A helical surface that mixes positive charges, negative charges and exposed hydrophobic side chains poses a chemical problem: a binder must cover the greasy patches while offering partners to the polar groups it takes out of water. Here that surface belongs to the ribonuclease P protein component from Prevotellaceae, and the binder is an antibody Fv. All structures and binding effects described here are computed predictions, not measurements.

Target sequence: MSTSDFPRRYTFGKPEHLCLERDINQLFSSRQKSIIAFPLRLLMLVVPYSGSGPHAKVLISVSKRHFKHAVDRNRAKRQVREAYRLQKHRLLEHIPEQSAVHLAFIWLSDDPMPSDLVHKRMLTLLNRAADRLQMGEAPQSTPQ

Starting design: VH: EVQLVESGGGLVKPGGSLKLSCAASGFTISSYIMSWVRQTPEKRLEWVAMITLRRARKYYPDSVKGRFTISRDNAKNTLYLQMSSLRSEDTAMYYCARLKSSWSLAYWGQGTLVTVSS VL: DIQMTQSPASQSASLGESVTITCLASQTIYGNLAWYQQKPGKSPQLLIYAADDLEDGVPSRFSGSGSGTKFSFKISSLQAEDFVSYYCQQHFGYPYTFGGGTKLEIK

Backbone model:
Amino acid sequence: MSTSDFPRRYTFGKPEHLCLERDINQLFSSRQKSIIAFPLRLLMLVVPYSGSGPHAKVLISVSKRHFKHAVDRNRAKRQVREAYRLQKHRLLEHIPEQSAVHLAFIWLSDDPMPSDLVHKRMLTLLNRAADRLQMGEAPQSTPQ
Amino acid sequence: EVQLVESGGGLVKPGGSLKLSCAASGFTISSYIMSWVRQTPEKRLEWVAMITLRRARKYYPDSVKGRFTISRDNAKNTLYLQMSSLRSEDTAMYYCARLKSSWSLAYWGQGTLVTVSS
Amino acid sequence: DIQMTQSPASQSASLGESVTITCLASQTIYGNLAWYQQKPGKSPQLLIYAADDLEDGVPSRFSGSGSGTKFSFKISSLQAEDFVSYYCQQHFGYPYTFGGGTKLEIK
Repeated sequence: MSTSDFPRRYTFGKPEHLCLERDINQLFSSRQKSIIAFPLRLLMLVVPYSGSGPHAKVLISVSKRHFKHAVDRNRAKRQVREAYRLQKHRLLEHIPEQSAVHLAFIWLSDDPMPSDLVHKRMLTLLNRAADRLQMGEAPQSTPQ
Repeated sequence: EVQLVESGGGLVKPGGSLKLSCAASGFTISSYIMSWVRQTPEKRLEWVAMITLRRARKYYPDSVKGRFTISRDNAKNTLYLQMSSLRSEDTAMYYCARLKSSWSLAYWGQGTLVTVSS
Repeated sequence: DIQMTQSPASQSASLGESVTITCLASQTIYGNLAWYQQKPGKSPQLLIYAADDLEDGVPSRFSGSGSGTKFSFKISSLQAEDFVSYYCQQHFGYPYTFGGGTKLEIK
């Protein structure tokens, strides 16, 4: 893939899924302030990069509390997944080389939402997440 | 405060080369995605180069690809644009800009003028 | 490349009026659009990103809207300093392209 082919960057494969129970527990028990852009909430935890694999791992959560039927929950999950897949480079390009992030996107609405809105709110969340990474920037040397 | 100061512009003949510099202060240049944007005499804005954080990937539009090279010197906190095989249509004010997380350009320098004519 | 068609190229208005500028994208960019102001002799300044999010310090009389392919930029209650040039830019697909600009002139 050439560096000018952004469509190839739009994949979202299994290694990018946050699936280890330890990592999920760490993310949800962290004291990090969530970022809200209704109908979504984002949790983000910055961790040391493992040396291999993707720099971002993602969990998408749509509770039975919001939708009784699995088809409706799966539709919401697909909307969030698609919005992330198409826009994730906006966050990924801001992650420092020695860092990785764990992300959880949590659906907040009892109502279904249009895909255009989900895409717009995903953009807002990714921008604010990237701002948080940049505000954590160290001085010229990186000791903290 | 964030400042970007471009230099190195001037008059050059077609086919010539020029290297632009952008001295950054108030932030660490290696921590941000940086770009060059030019504005033609007709006031059209054109993005011409971008360098990212991860692996310092470099992106160019077809109009300058192969002729322009963006680079940075982290020790000097300075961004560069090496231009070669210059054409009259490269005449423009060249701005250094820092990308915000939104991939919009929140901080711009004052520009340096490049004139390509015989 | 994603073409951005900005209209009008110029527009006259009076102090206190409202104006609207539009940008059309040649394909969906969802909400990946920014608006810039450029005063004569100065570099562009970011006003709005992500179609409708105001940059810090930008007065509330500036607003943006739209998604997909059609976007609008509105200035309410025009002030003297607003009679300058404005540009849109898409940040969805490489290469990132600008609209042709709109010069706002005092009537």

Numbering is sequential along each chain and follows no antibody scheme. Each candidate is built on, and compared with, the running best, initially the starting design.

## Candidate 1

Q: Heavy-chain Thr28, in CDR-H1, has no stable contact with the target. What does Thr28→Ser do?

A: It ranks about the same, so the starting design stays. Serine makes no lasting contact either, suggesting that the lost methyl group matters little.

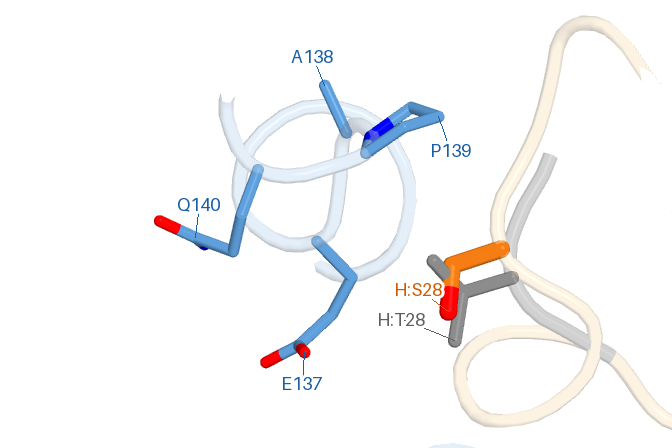
Heavy-chain Thr28→Ser, with the old side chain gray, the new one orange, and target Glu137, Ala138, Pro139 and Gln140 blue. Dashes in these pictures mark polar contacts in a single prediction; some don't hold up in repeat predictions, and the text doesn't count them.

## Candidate 2

Q: Heavy-chain Lys100 (CDR-H3) grazes target His94 and Asp131, while light-chain Asn32 (CDR-L1) hydrogen-bonds to target Arg90 and touches Leu123. How do Lys100→Ala and Asn32→His fare?

A: The pair ranks better and is carried forward. Ala100 has no regular partner, but His32 hydrogen-bonds to target Gln87 and Arg90 and lies against both, as well as Leu123. Its polar ring may suit this mixed patch, though neither substitution is tested alone.

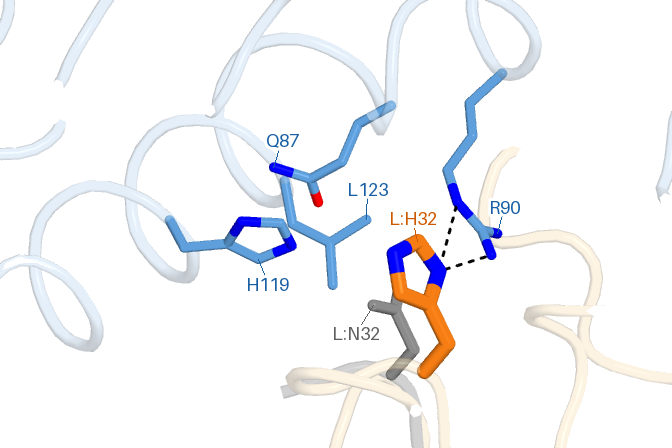
Light-chain Asn32→His with target Gln87, Arg90, His119 and Leu123.

## Candidate 3

Q: Heavy-chain Ser101 (CDR-H3) hydrogen-bonds to target Asp131 and the Asn127 backbone. What follows from Ser101→His?

A: It is predicted to weaken binding and is dropped. The complex cannot be modelled reliably, so no contacts explain the result.

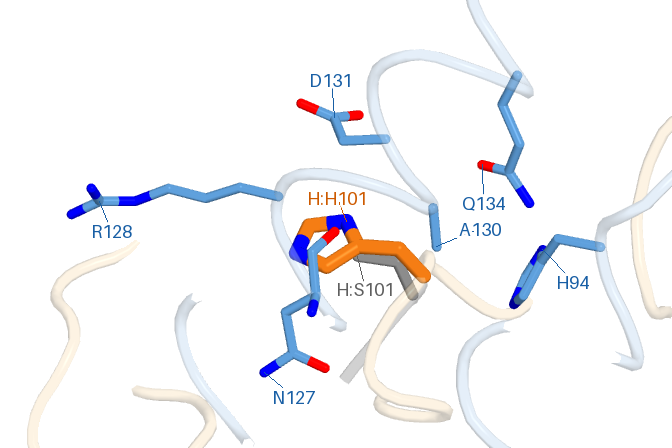
Heavy-chain Ser101→His with target His94, Asn127, Ala130 and Asp131.

## Candidate 4

Q: The backbone of heavy-chain Ser31 (CDR-H1) hydrogen-bonds to target Gln134, and heavy-chain Arg55 (CDR-H2) forms a salt bridge with target Glu97. What about Ser31→Glu with Arg55→Tyr?

A: This scores below the running best, which stands. No dependable binding arrangement emerges. Removing a positive charge and adding a negative one near acidic target residues is a possible cause.

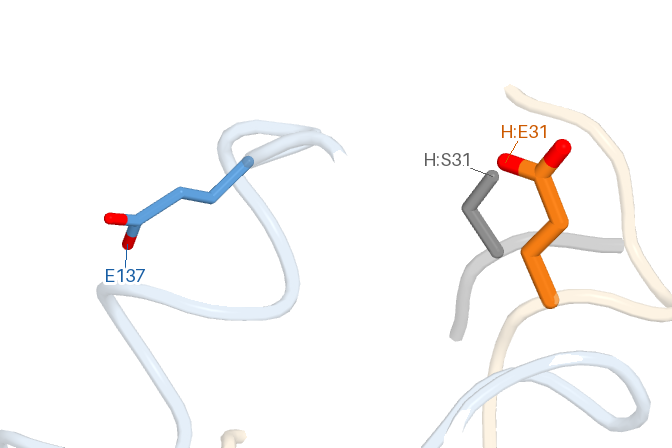
Heavy-chain Ser31→Glu with target Glu137.

## Candidate 5

Q: Light-chain Gly31 (CDR-L1) brushes target Leu123, and light-chain Tyr94 (CDR-L3) just reaches target Ser4 and Asp5. How do Gly31→Ala and Tyr94→Val rank?

A: Far better, and both are kept. Ala31 rests against target Lys120 and Val94 against target Phe6, although heavy-chain Leu53 leaves target His94. Compact nonpolar groups plausibly fit the lysine's hydrocarbon stem and the aromatic ring, but their separate contributions are unknown.

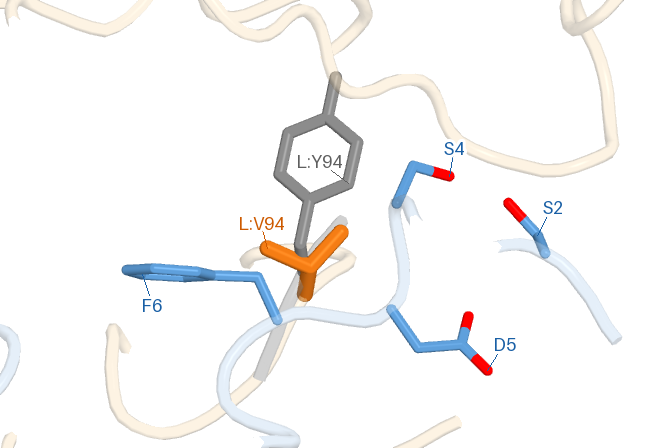
Light-chain Tyr94→Val with target Ser2, Ser4, Asp5 and Phe6.

## Candidate 6

Q: Neither heavy-chain Gly26 nor Thr28 (CDR-H1) consistently touches the target. What do Gly26→Ser and Thr28→His do?

A: Predicted binding is essentially unchanged, and neither is adopted. Heavy-chain Leu53 regains target His94, but the new residues find no steady partners, which probably explains the tolerance.

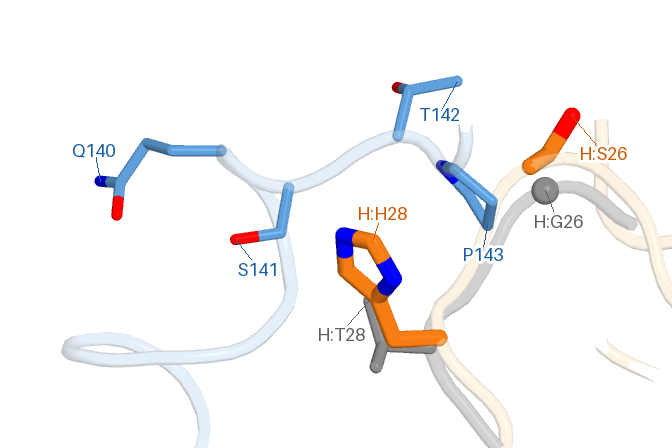
Heavy-chain Gly26→Ser and Thr28→His with target Gln140, Ser141, Thr142 and Pro143.

## Candidate 7

Q: Light-chain His91 (CDR-L3) hydrogen-bonds to target Arg90 through both backbone and side chain. How does His91→Asp fare?

A: It gives a better predicted binder, the new running best. Asp91 retains the backbone bond and forms a salt bridge with the arginine. Pairing that positive charge with a carboxylate is the likely benefit.

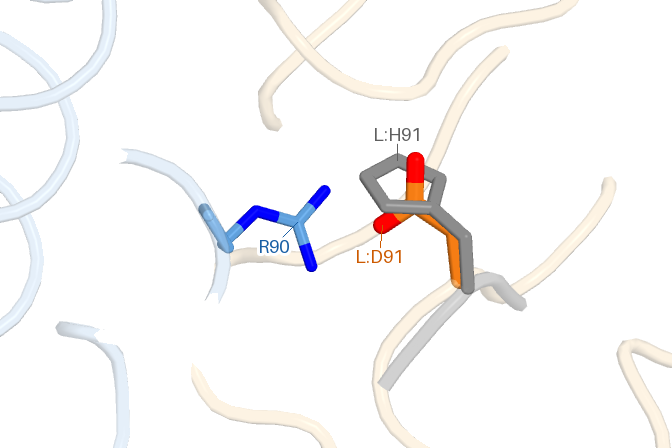
Light-chain His91→Asp with target Arg90.

## Candidate 8

Q: Heavy-chain Ser101 now sits against target Ala130 and hydrogen-bonds to Asp131, while light-chain Phe92 (CDR-L3) lacks a stable contact. What happens with Ser101→His plus Phe92→Trp?

A: The candidate scores above the running best and replaces it. His101 hydrogen-bonds to target Asp131 through backbone and side chain, and the larger Trp92 ring reaches target Tyr10. Heavy-chain Arg54 also gains a bond to the target's Leu92 backbone. Since His101 alone ranks worse in candidate 3, the tryptophan or the intervening substitutions may accommodate it or outweigh its cost.

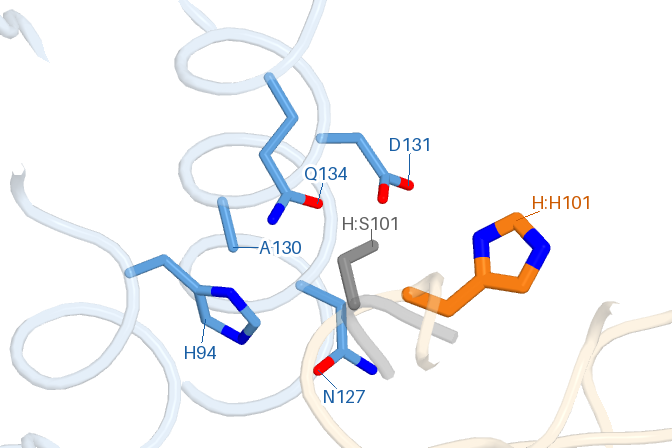
Heavy-chain Ser101→His with target Asn127, Ala130, Asp131 and Gln134.

## Candidate 9

Q: Heavy-chain Tyr59 (CDR-H2) leans on target Asp5 and Phe6. Heavy-chain Ser102 (CDR-H3) hydrogen-bonds to the target's Arg90 backbone and His94, and touches Asn127. How do Tyr59→His and Ser102→Tyr rank?

A: Worse, so both are discarded. The antibody shifts on the target, with His59 retaining only target Phe6, and Tyr102 only target Asn127. Tyrosine may be too bulky for serine's hydrogen-bonded niche, though either substitution could be responsible.

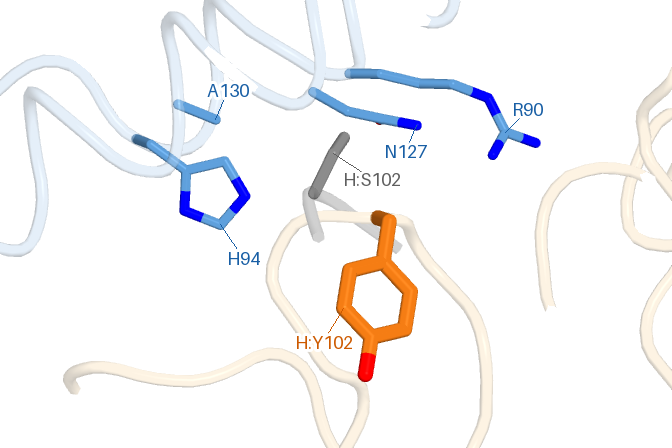
Heavy-chain Ser102→Tyr with target Arg90, His94, Asn127 and Ala130.

## Candidate 10

Q: Heavy-chain Leu99 (CDR-H3) skims target Gln134, and light-chain Ala50 (CDR-L2) rests on target Leu123. What comes of Leu99→Ser with Ala50→Val?

A: The design is predicted to bind far worse and is set aside. Ser99 grazes target His94, Val50 still meets target Leu123, and heavy-chain Arg54 loses its bond to the target's Leu92 backbone. These contacts hardly explain so large a drop; crowding by valine or lost loop support from leucine might.

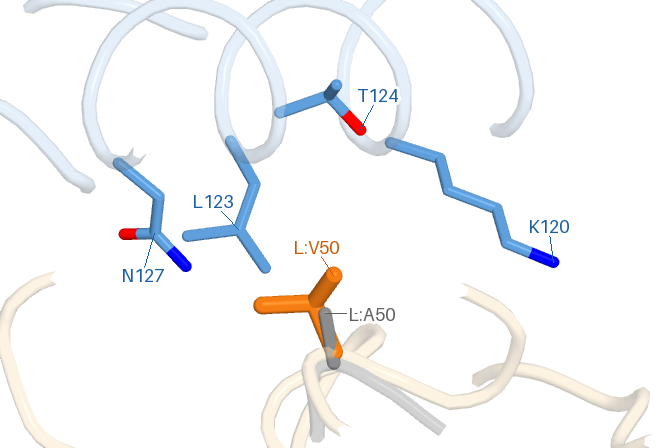
Light-chain Ala50→Val with target Lys120, Leu123, Thr124 and Asn127.

## Candidate 11

Q: Heavy-chain Arg57 (CDR-H2) forms a salt bridge with target Glu93, and light-chain framework Tyr49 lightly touches target Asn127. What do Arg57→Lys and Tyr49→Arg do?

A: They score far below the running best and are not kept. Lys57 loses the bridge and only brushes target Pro7. Arg49 meets target Asn127 and pairs with Asp131, but approaches the positive target Arg128. Light-chain Asp53 also trades target Lys120 for Arg128. Repulsion and lost pairings may outweigh the new salt bridges.

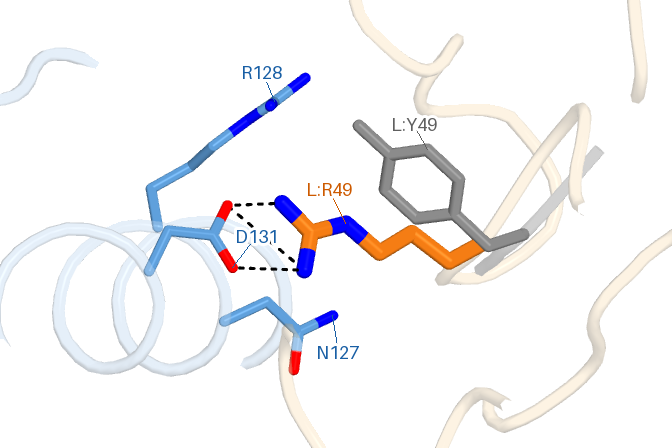
Light-chain Tyr49→Arg with target Asn127, Arg128 and Asp131.

## Candidate 12

Q: Heavy-chain Leu53 (CDR-H2) lies against target His94, and heavy-chain Ser102 engages target Arg90, His94 and Asn127. How do Leu53→Pro and Ser102→Thr fare?

A: The result is a far poorer predicted binder, and it is dropped. Pro53 only skims target Glu93. Thr102 touches target Asn127 and bonds to Arg90 through its own backbone, but serine's hydrogen bonds are gone. Threonine's extra methyl, proline's rigidity or both may disturb the loops.

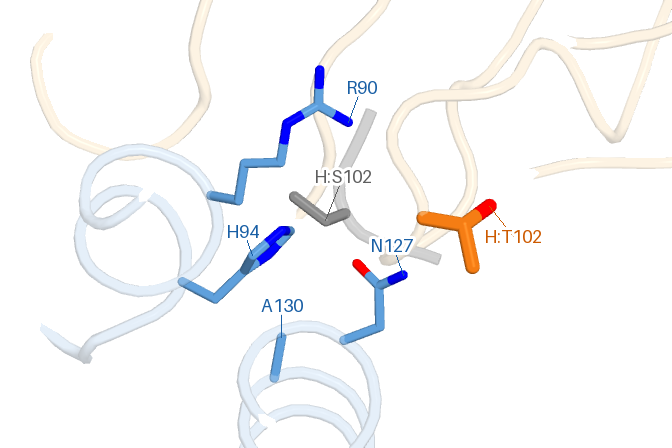
Heavy-chain Ser102→Thr with target Arg90, His94, Asn127 and Ala130.

## Candidate 13

Q: With heavy-chain Ser102 making those same contacts, what does Ser102→Gln do alone?

A: It ranks far worse, so serine stays. Gln102 makes the same contacts as threonine, and heavy-chain His101 loses its backbone bond to target Asp131. All three larger replacements give up serine's bond to the target's Arg90 backbone, suggesting a tight site suited to a small hydroxyl side chain.

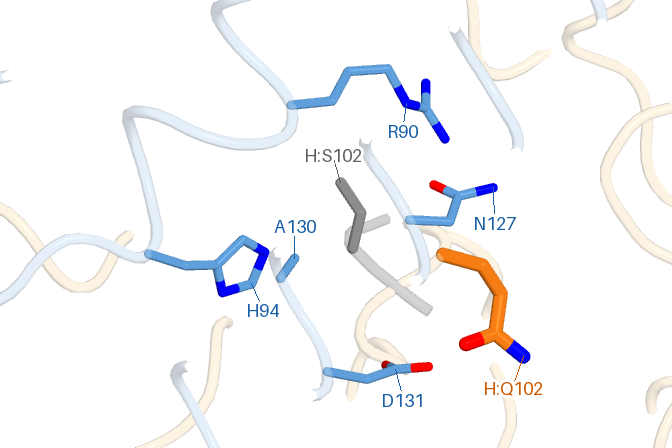
Heavy-chain Ser102→Gln with target Arg90, His94, Asn127 and Asp131.

## Candidate 14

Q: Light-chain Asp91 forms a salt bridge with target Arg90. What follows from Asp91→Glu?

A: It scores about level with the running best, which keeps aspartate. Glutamate preserves the bridge while some heavy-chain contacts rearrange, so charge seems to matter more here than length.

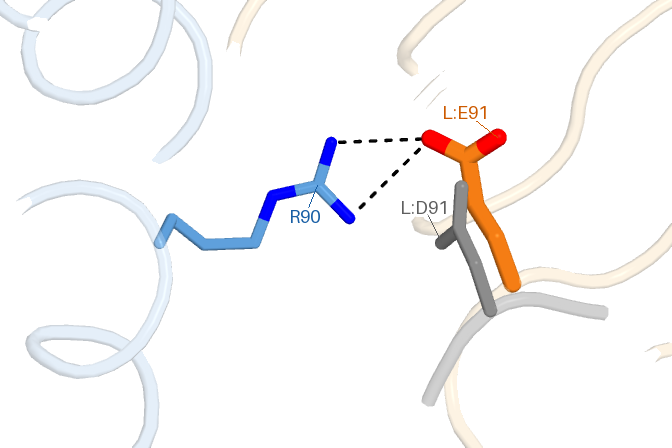
Light-chain Asp91→Glu with target Arg90.

## Candidate 15

Q: Light-chain Tyr49 grazes target Asn127, and light-chain Asp91 pairs with target Arg90. What about Tyr49→Met together with Asp91→Glu?

A: The combination is predicted to weaken binding greatly and is rejected. Met49 has no lasting contact, and Glu91 holds target Arg90 only by a backbone hydrogen bond. Because glutamate alone is tolerated, the methionine is implicated, at least in this pairing. Tyrosine may brace the neighbouring loops despite scarcely touching the target.

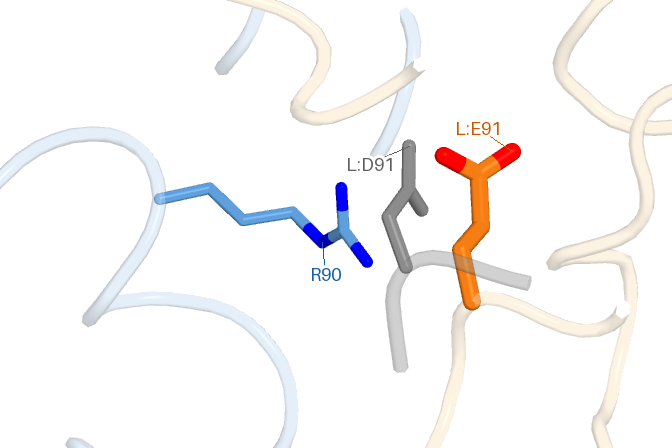
Light-chain Asp91→Glu with target Arg90.

## Candidate 16

Q: Light-chain Tyr30 (CDR-L1) rests on target His119, and light-chain Asp91 bridges to target Arg90. How do Tyr30→Ile and Asp91→Ser rank?

A: Far worse, leaving the running best in place. Ile30 contacts target Gln87 instead, and Ser91 offers target Arg90 only a backbone bond. Heavy-chain Ser102 also loses its hydrogen bonds. The missing charge is a plausible cause, though losing the aromatic ring may contribute.

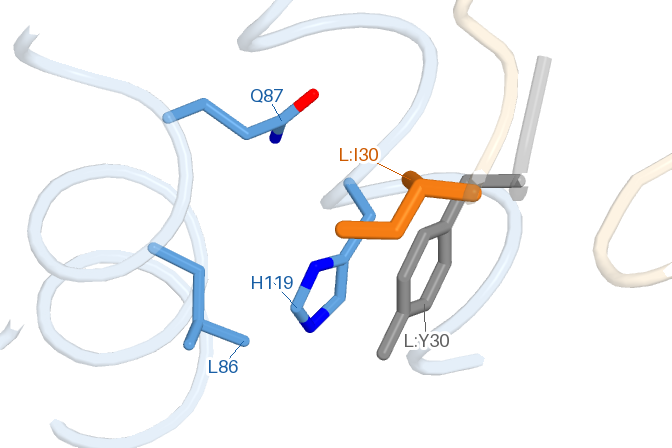
Light-chain Tyr30→Ile with target Leu86, Gln87 and His119.

## What this target wants

Candidate 8 is the overall best, ranking far better than the start with a confidently predicted interface. It carries heavy-chain Lys100→Ala and Ser101→His, plus light-chain Gly31→Ala, Asn32→His, His91→Asp, Phe92→Trp and Tyr94→Val.

Final design: VH: EVQLVESGGGLVKPGGSLKLSCAASGFTISSYIMSWVRQTPEKRLEWVAMITLRRARKYYPDSVKGRFTISRDNAKNTLYLQMSSLRSEDTAMYYCARLAHSWSLAYWGQGTLVTVSS VL: DIQMTQSPASQSASLGESVTITCLASQTIYAHLAWYQQKPGKSPQLLIYAADDLEDGVPSRFSGSGSGTKFSFKISSLQAEDFVSYYCQQDWGVPYTFGGGTKLEIK

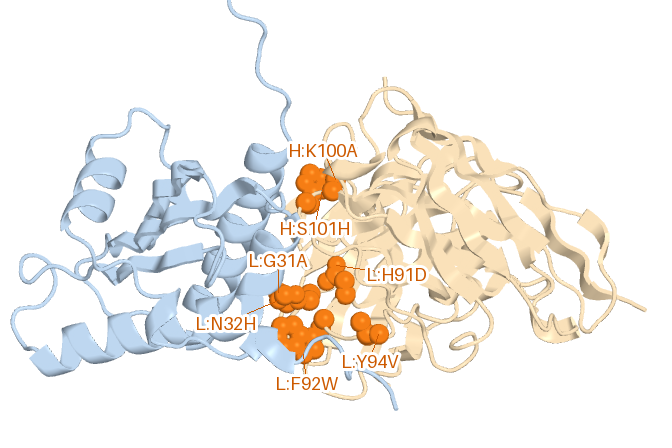
The final complex, with the target pale blue, the binder pale orange and side chains that differ from the start as orange spheres.

The predictions favor surrounding target Arg90 with a carboxylate at light-chain position 91, a hydrogen-bonding ring at light-chain His32, a small hydroxyl at heavy-chain Ser102 and the aromatic heavy-chain Trp103. Further out, heavy-chain Arg57 pairs with target Glu93, light-chain Asp52 and Asp53 pair with target Lys120, and heavy-chain Arg54 hydrogen-bonds to the target backbone.

They also favor compact nonpolar residues at light-chain positions 31 and 94, although Val94 has no steady contact in the final model. Light-chain Trp92 against target Tyr10 is favored together with heavy-chain His101 at target Asp131. Both preferences rest on paired substitutions.

Heavy-chain positions 26 and 28 tolerate the changes tried. The predictions argue against enlarging heavy-chain Ser102 or replacing light-chain Tyr49 and, less certainly, against giving up the salt bridges to target Arg90 and Glu93.